Biochemist: The site on this response regulatory domain-containing protein, from unclassified Elusimicrobiota, mixes greasy helical side chains with acids, an arginine and histidines. How does an antibody Fv cover the former while satisfying the latter?

The target: MPKRDIILVEDDHLVGEIARDILTGAGYSVTWVQHPCEAVAAVKKAHPRLVITDLMMPGISGLDLCKALSADPDLKGLKIMVMSAKNFEIERRRAQMFGAAHFLPKPFTEACLLKAVKDLLHGPAAHPH

The starting Fv: VH: QVQLQQSDAELVKPGASVKISCKASGYDFTSSAMHWVKQKPEQGLEWIGYIHPLYDYIKYNEKFKGKATLTADKSSSTAYMQLNSLTSEDSAVYFCKMSKRFYWGQGTTLTVSS VL: DIVMTQSQKFMSTSLGNRVSVTCKASQNVRSYLAWFQQKPGQSPKTLIYSATTRQSGVPDRFTGSGSGTDFTLTINNVQSEDLAEYFCQQYNSSPYTFGGGTKLEIK

Backbone model:
Amino acid sequence: MPKRDIILVEDDHLVGEIARDILTGAGYSVTWVQHPCEAVAAVKKAHPRLVITDLMMPGISGLDLCKALSADPDLKGLKIMVMSAKNFEIERRRAQMFGAAHFLPKPFTEACLLKAVKDLLHGPAAHPH
Amino acid sequence: QVQLQQSDAELVKPGASVKISCKASGYDFTSSAMHWVKQKPEQGLEWIGYIHPLYDYIKYNEKFKGKATLTADKSSSTAYMQLNSLTSEDSAVYFCKMSKRFYWGQGTTLTVSS
Amino acid sequence: DIVMTQSQKFMSTSLGNRVSVTCKASQNVRSYLAWFQQKPGQSPKTLIYSATTRQSGVPDRFTGSGSGTDFTLTINNVQSEDLAEYFCQQYNSSPYTFGGGTKLEIK
């Protein structure tokens, strides 16, 4: 099974298009999952380094996704970034409780998205135990 | 409902520039990208690019880089496409198209004639 | 660039028949494919997006199927108002290319 750098979970076609274009333009391999109900299966199949998910989605929320991914022992080391509008602060805190490592406010710039991804994947966060 | 109203047909001389407008109503203009599409008789449809008004992000088909310039005015909910250095090859109908739900404008006919 | 091929440029049928318009992508476009209808002198109208999802207001006699590289628009119970040209477009990868179109005539 081909490994991916990033699984992008975004039901909004427009945001998903922009995020994927930015990330692939920077050299990341990206699978964009537009239907949130398919996200857990896609992550387990591809074993990405990073999941980027919208917080507020119809059906399965980004919170539900964070819970499911954090509970899976096969996904140790997976990093989760949540994209969120600024008026969802309570949901952001809940996602953090379920292992979200970073929050990217919407609307985001290309520079902000790339910096957040670089910091999560290539930053000095790999502390020796 | 969603409506995309484009500016009137244009008759222009070679070498000139033209700016075509697409005024959006019936949805939040910033919630969707606006695409532009060229249609010549017998040549089908060509995608020119899109602009996202909220993210200020523009993507061009490489074929149209330098020919087309996309802009948007959030306050008037209007997207614009400027075409430069016009030749007879630019004579076509140009459509705006909403990225979300794929609604189309009525088209703007551009005729480049000496 | 991903080439979208509609191998039949013209199709002719009778009222009430079933017709299938095909579209083939040169690369995997997953389900990021749309179908448009364009009647003479009019702008395109979206019928199907995401390969299979019918646009609001489109009759259920229009159905989309397929994924990956092979896609089909099926028109059941063809009506006189279905006289049009039908285009596919992929939006998996920029540039978002269109098929060459299929003109449907009704005898």

Structural biologist: Every structure and binding outcome here is computed, not measured. Numbering is sequential along each chain; H: and L: mark the heavy and light chains, and target residues have no prefix. Initially, CDR-H2 covers Leu14, Val15, Ile18, Pro107 and Phe108, while CDR-L3 meets His13, Glu17 and Arg20.

Biochemist: How does H:Tyr55 to Arg with L:Ser50 to Thr affect binding?

Structural biologist: Negatively, by prediction, so the starting design remains the incumbent, our best so far. H:Tyr55 lies against Val15, Ile18, Pro107 and Phe108, whereas L:Ser50 has no stable contact. The variant cannot be placed reliably. A charge probably suits that greasy patch poorly, though the mutations aren't separated.

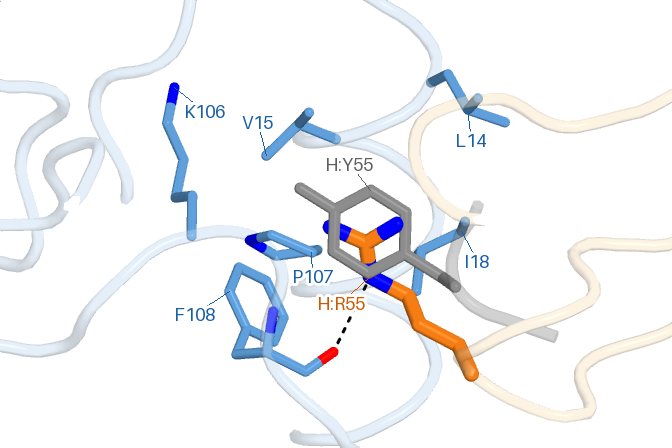
H:Tyr55 to Arg near Val15, Ile18, Pro107 and Phe108, with the old side chain gray, the new orange and target residues blue. Each close-up shows one of several predicted models, with close polar atoms joined by dashes; the description keeps to bonds found in a majority of the models.

Biochemist: Would you expect H:Leu54 to Val with H:Ser99 to Glu to destabilise the complex?

Structural biologist: No, it is likely stabilised, and this becomes the incumbent. H:Val54 keeps the contact with Pro107. In CDR-H3, serine only grazed Leu14 and Glu17; the longer glutamate hydrogen-bonds to His13 and rests on Leu14. H:Tyr50 also gains a hydrogen bond to Glu17, and H:Tyr57 to Asp21. Either mutation could be responsible.

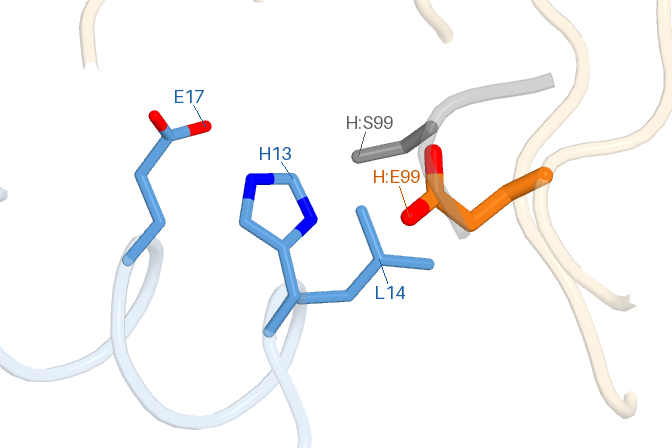
H:Ser99 to Glu beside His13, Leu14 and Glu17.

Biochemist: Does the variant with L:Arg30 to Lys and L:Tyr91 to Glu hold on more tightly?

Structural biologist: Seemingly not; its predicted grip loosens. Lysine loses the CDR-L1 arginine's hydrogen bond to the Trp32 backbone. L:Glu91 keeps a backbone hydrogen bond to His13 but lacks the ring that packed there, and H:Glu99 lets go of His13.

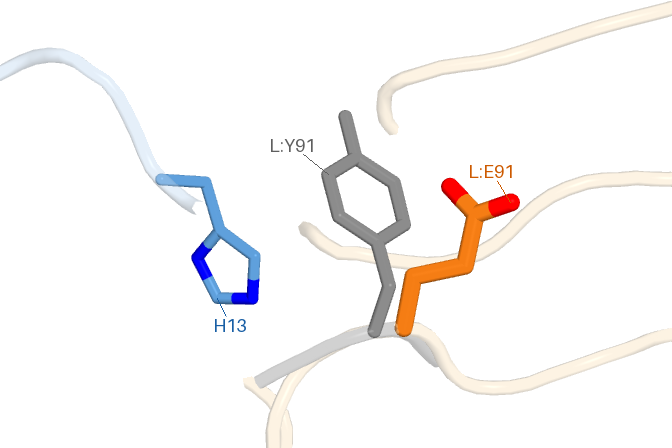
L:Tyr91 to Glu beside His13.

Biochemist: Should I worry about H:Lys100 to Ser with L:Asn92 to Arg?

Structural biologist: Yes, binding is predicted to worsen. Neither residue at H:100 engages the target steadily. L:Asn92 brushed Glu17, while arginine only skims His13 and Gln34, and H:Lys59 loses its salt bridge to Glu17. The new charge apparently finds no partner.

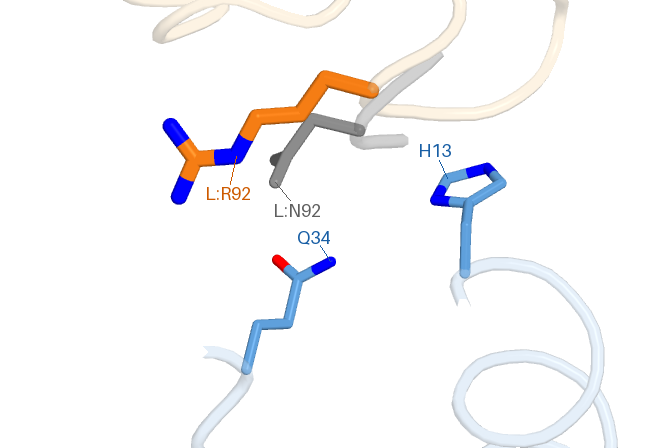
L:Asn92 to Arg near His13 and Gln34.

Biochemist: What does H:Tyr50 to Asn with L:Arg30 to Lys do to the complex's strength?

Structural biologist: Weakens it, in the prediction. H:Tyr50 both packs on Leu14 and hydrogen-bonds to Glu17; asparagine does neither, presumably being too short. L:Lys30 trades the Trp32 backbone bond for contact with Gln34, so the cost may be shared.

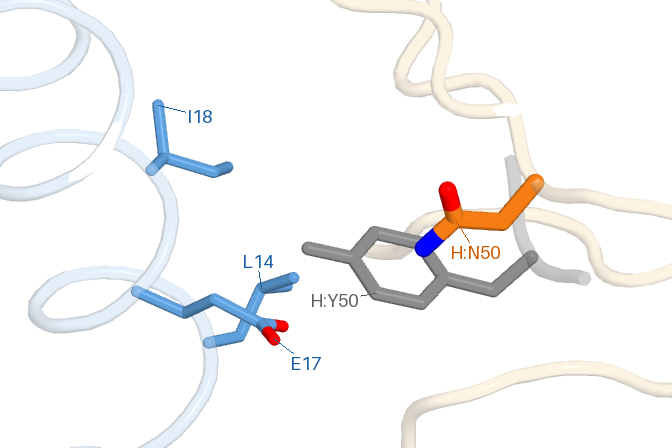
H:Tyr50 to Asn near Leu14, Glu17 and Ile18.

Biochemist: What's the effect of H:Tyr55 to Thr with L:Tyr32 to Pro?

Structural biologist: Strongly negative, as computed. H:Tyr55 covered the hydrophobic patch, and L:Tyr32 lay against His13 and Gln34. Without them, no trustworthy pose emerges. Threonine is plausibly too small for the patch, but this pairing can't apportion the loss.

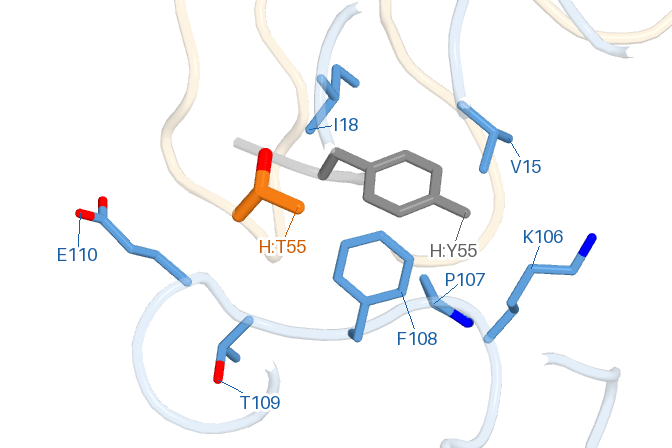
H:Tyr55 to Thr near Val15, Ile18, Pro107 and Phe108.

Biochemist: Would H:Ala33 to Pro with L:Tyr96 to Phe destabilise the complex?

Structural biologist: Yes, that is the prediction. In CDR-H1, proline touches Leu14 as alanine did. Phenylalanine lacks the hydroxyl through which L:Tyr96 bonded to His13 and Glu17, and only grazes His13. A purely nonpolar group may suit this polar spot badly, though proline could also contribute.

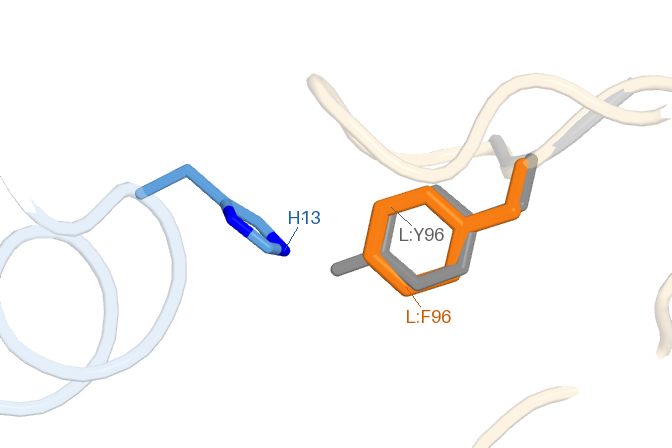
L:Tyr96 to Phe beside His13, with the old binder overlaid on the new pose.

Biochemist: Does the H:His52 to Tyr variant hold on more tightly?

Structural biologist: Seemingly yes, by prediction, making it the incumbent. Both rings sit on Leu14 and Ile18; the larger, less polar tyrosine may cover them better. The gain comes despite H:Lys59 losing its Glu17 salt bridge, so that bridge looks dispensable.

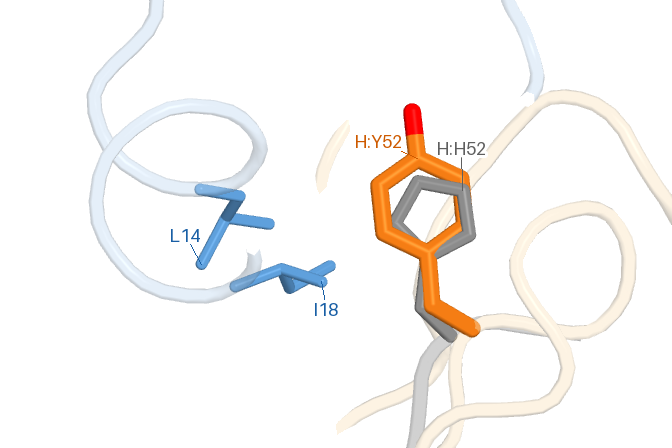
H:His52 to Tyr against Leu14 and Ile18.

Biochemist: Is H:Glu99 to Trp cause for concern?

Structural biologist: Yes, modelled binding worsens. Tryptophan still reaches Leu14 but gives up the hydrogen bond and packing with His13, and L:Tyr91 stops packing there too. This lone mutation suggests that partnering the histidine matters more than bulk.

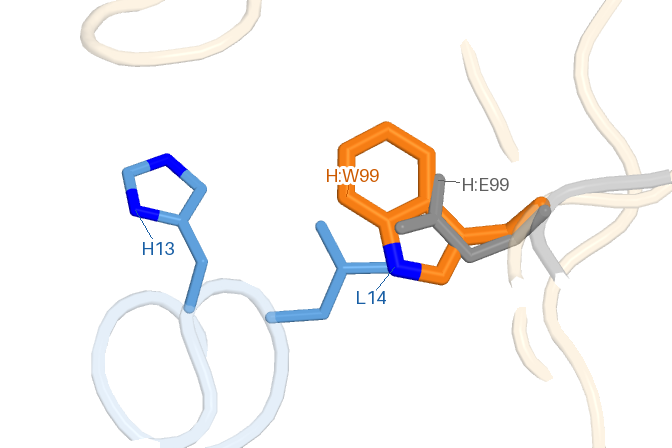
H:Glu99 to Trp beside His13 and Leu14.

Biochemist: What does H:Tyr55 to Phe do to the complex's strength?

Structural biologist: It is predicted to weaken it. Phenylalanine touches the same Val15, Ile18, Pro107 and Phe108. The hydroxyl seems to matter, but the contacts don't reveal why.

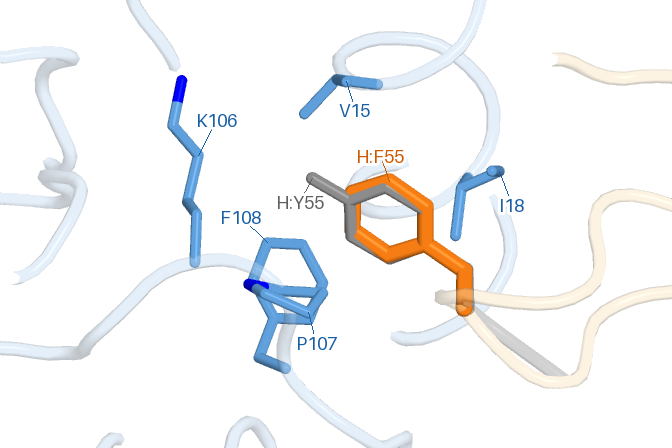
H:Tyr55 to Phe against Val15, Ile18, Pro107 and Phe108.

Biochemist: And the effect of H:Tyr55 to Trp with H:Glu99 to Trp?

Structural biologist: Strongly negative, in the prediction. No reliable pose replaces the one in which tyrosine covered the patch and glutamate held His13. H:Trp99 alone cost less, so the indole at H:55 probably adds harm, perhaps through crowding.

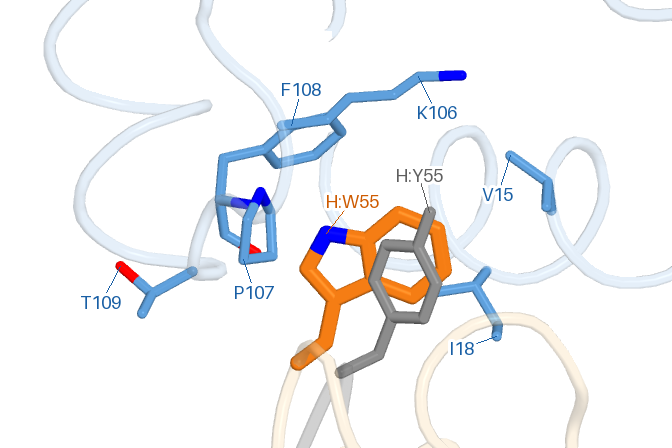
H:Tyr55 to Trp near Val15, Ile18, Pro107 and Phe108.

Biochemist: Would you expect H:Tyr52 to His with H:Tyr55 to Phe to destabilise the complex?

Structural biologist: Yes, it is likely much destabilised. H:Phe55 keeps the patch contacts, but the restored histidine leaves Ile18 and scarcely reaches Leu14. The drop exceeds that for phenylalanine alone, again supporting tyrosine at H:52.

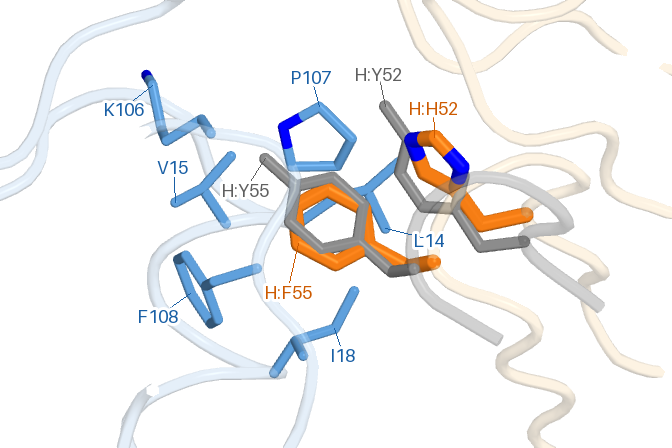
H:Tyr52 to His and H:Tyr55 to Phe near Leu14, Val15, Ile18, Pro107 and Phe108.

Biochemist: Does H:Lys59 to Tyr with L:Tyr91 to Leu tighten the hold?

Structural biologist: Seemingly not; the predicted grip loosens greatly. H:Tyr59 still touches Glu17 and avoids lysine's like-charge proximity to Arg20, but forfeits the salt bridge to Asp21. L:Leu91 only brushes His13, where the ring had packed. New contacts between L:Arg30 and His35 apparently don't compensate.

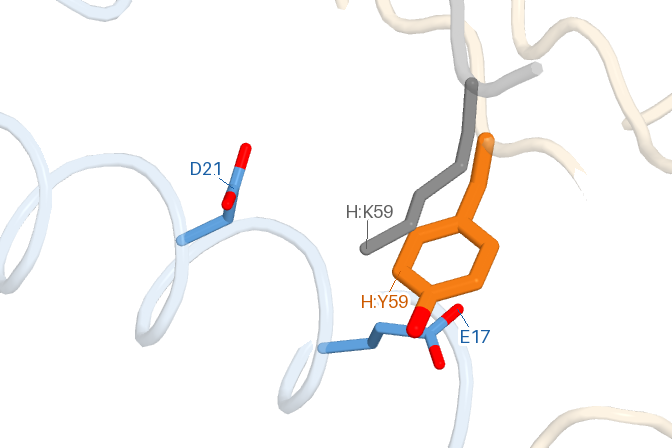
H:Lys59 to Tyr near Glu17 and Asp21.

Biochemist: Should I worry about L:Tyr32 to Pro with L:Tyr96 to Lys?

Structural biologist: No, predicted binding improves, and this becomes the incumbent. That is hard to read from the mutated positions: proline abandons His13 and Gln34, while lysine swaps a Glu17 hydrogen bond for glancing contact with His13, Leu14 and Glu17. However, L:Arg30 gains hydrogen bonds to the backbones of Asp11 and Gln34. Proline may reposition CDR-L1, and lysine may complement Glu17's charge, but neither is isolated. Proline's tolerance here also points to H:Thr55 as the likelier problem earlier.

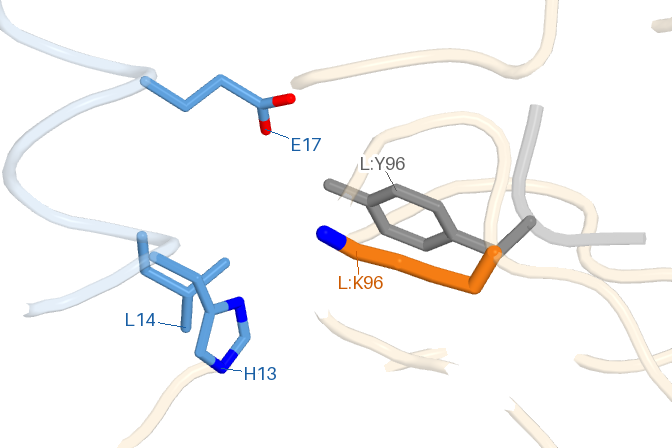
L:Tyr96 to Lys near His13, Leu14 and Glu17.

Biochemist: What does H:Tyr50 to Asp with H:Tyr57 to Trp do to the complex's strength?

Structural biologist: Weakens it greatly, as modelled. Aspartate loses the Leu14 packing and puts negative charge beside Glu17, formerly a hydrogen-bond partner. Tryptophan keeps Ile18 but exchanges Asp21 for Ile22. The pose shifts, bringing H:Glu99 near Glu17 and L:Arg30 near Arg20, so repulsion plausibly contributes.

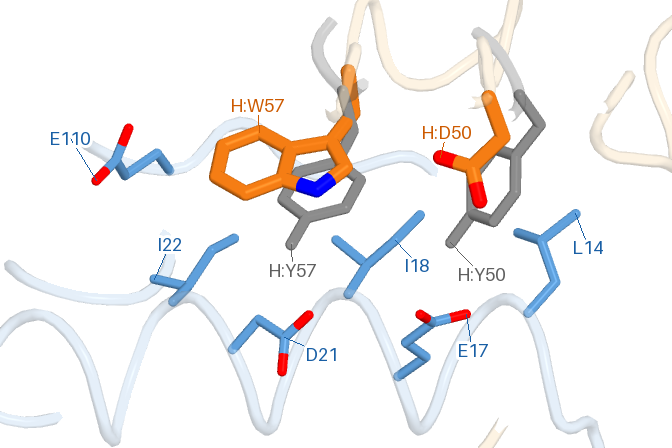
H:Tyr50 to Asp and H:Tyr57 to Trp near Leu14, Glu17, Ile18, Asp21 and Ile22.

Biochemist: Which design is best overall?

Structural biologist: The one carrying H:Tyr52, H:Val54, H:Glu99, L:Pro32 and L:Lys96. It is predicted to bind far better than the start, with a confidently modelled interface.

Its sequence: VH: QVQLQQSDAELVKPGASVKISCKASGYDFTSSAMHWVKQKPEQGLEWIGYIYPVYDYIKYNEKFKGKATLTADKSSSTAYMQLNSLTSEDSAVYFCKMEKRFYWGQGTTLTVSS VL: DIVMTQSQKFMSTSLGNRVSVTCKASQNVRSPLAWFQQKPGQSPKTLIYSATTRQSGVPDRFTGSGSGTDFTLTINNVQSEDLAEYFCQQYNSSPKTFGGGTKLEIK

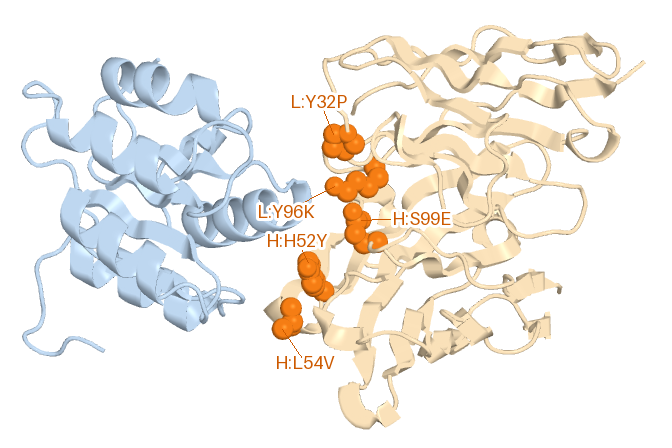
The final complex, with the target pale blue, the binder pale orange and side chains differing from the start as orange spheres.

Biochemist: So what does this target want?

Structural biologist: The predictions favor a tyrosine-rich CDR-H2. H:Tyr55 covers Val15, Ile18, Pro107 and Phe108, with H:Val54 alongside, and H:Tyr52 covers Leu14 and Ile18. H:Tyr50 and H:Tyr57 combine packing with hydrogen bonds to Glu17 and Asp21, respectively.

Around that core, they favor matched partners: H:Lys59 for Asp21, H:Glu99 and the L:Tyr91 ring for His13, L:Ser94 for Glu17, and L:Arg30 for the Asp11 and Gln34 backbones. L:Pro32 and L:Lys96 are supported only as a pair.

They disfavor replacing H:Tyr55, even with phenylalanine, and putting tryptophan at H:99. With less certainty, since those mutations came in pairs, they also disfavor shortening H:Tyr50, especially to an acid facing Glu17, and removing the L:Tyr91 ring.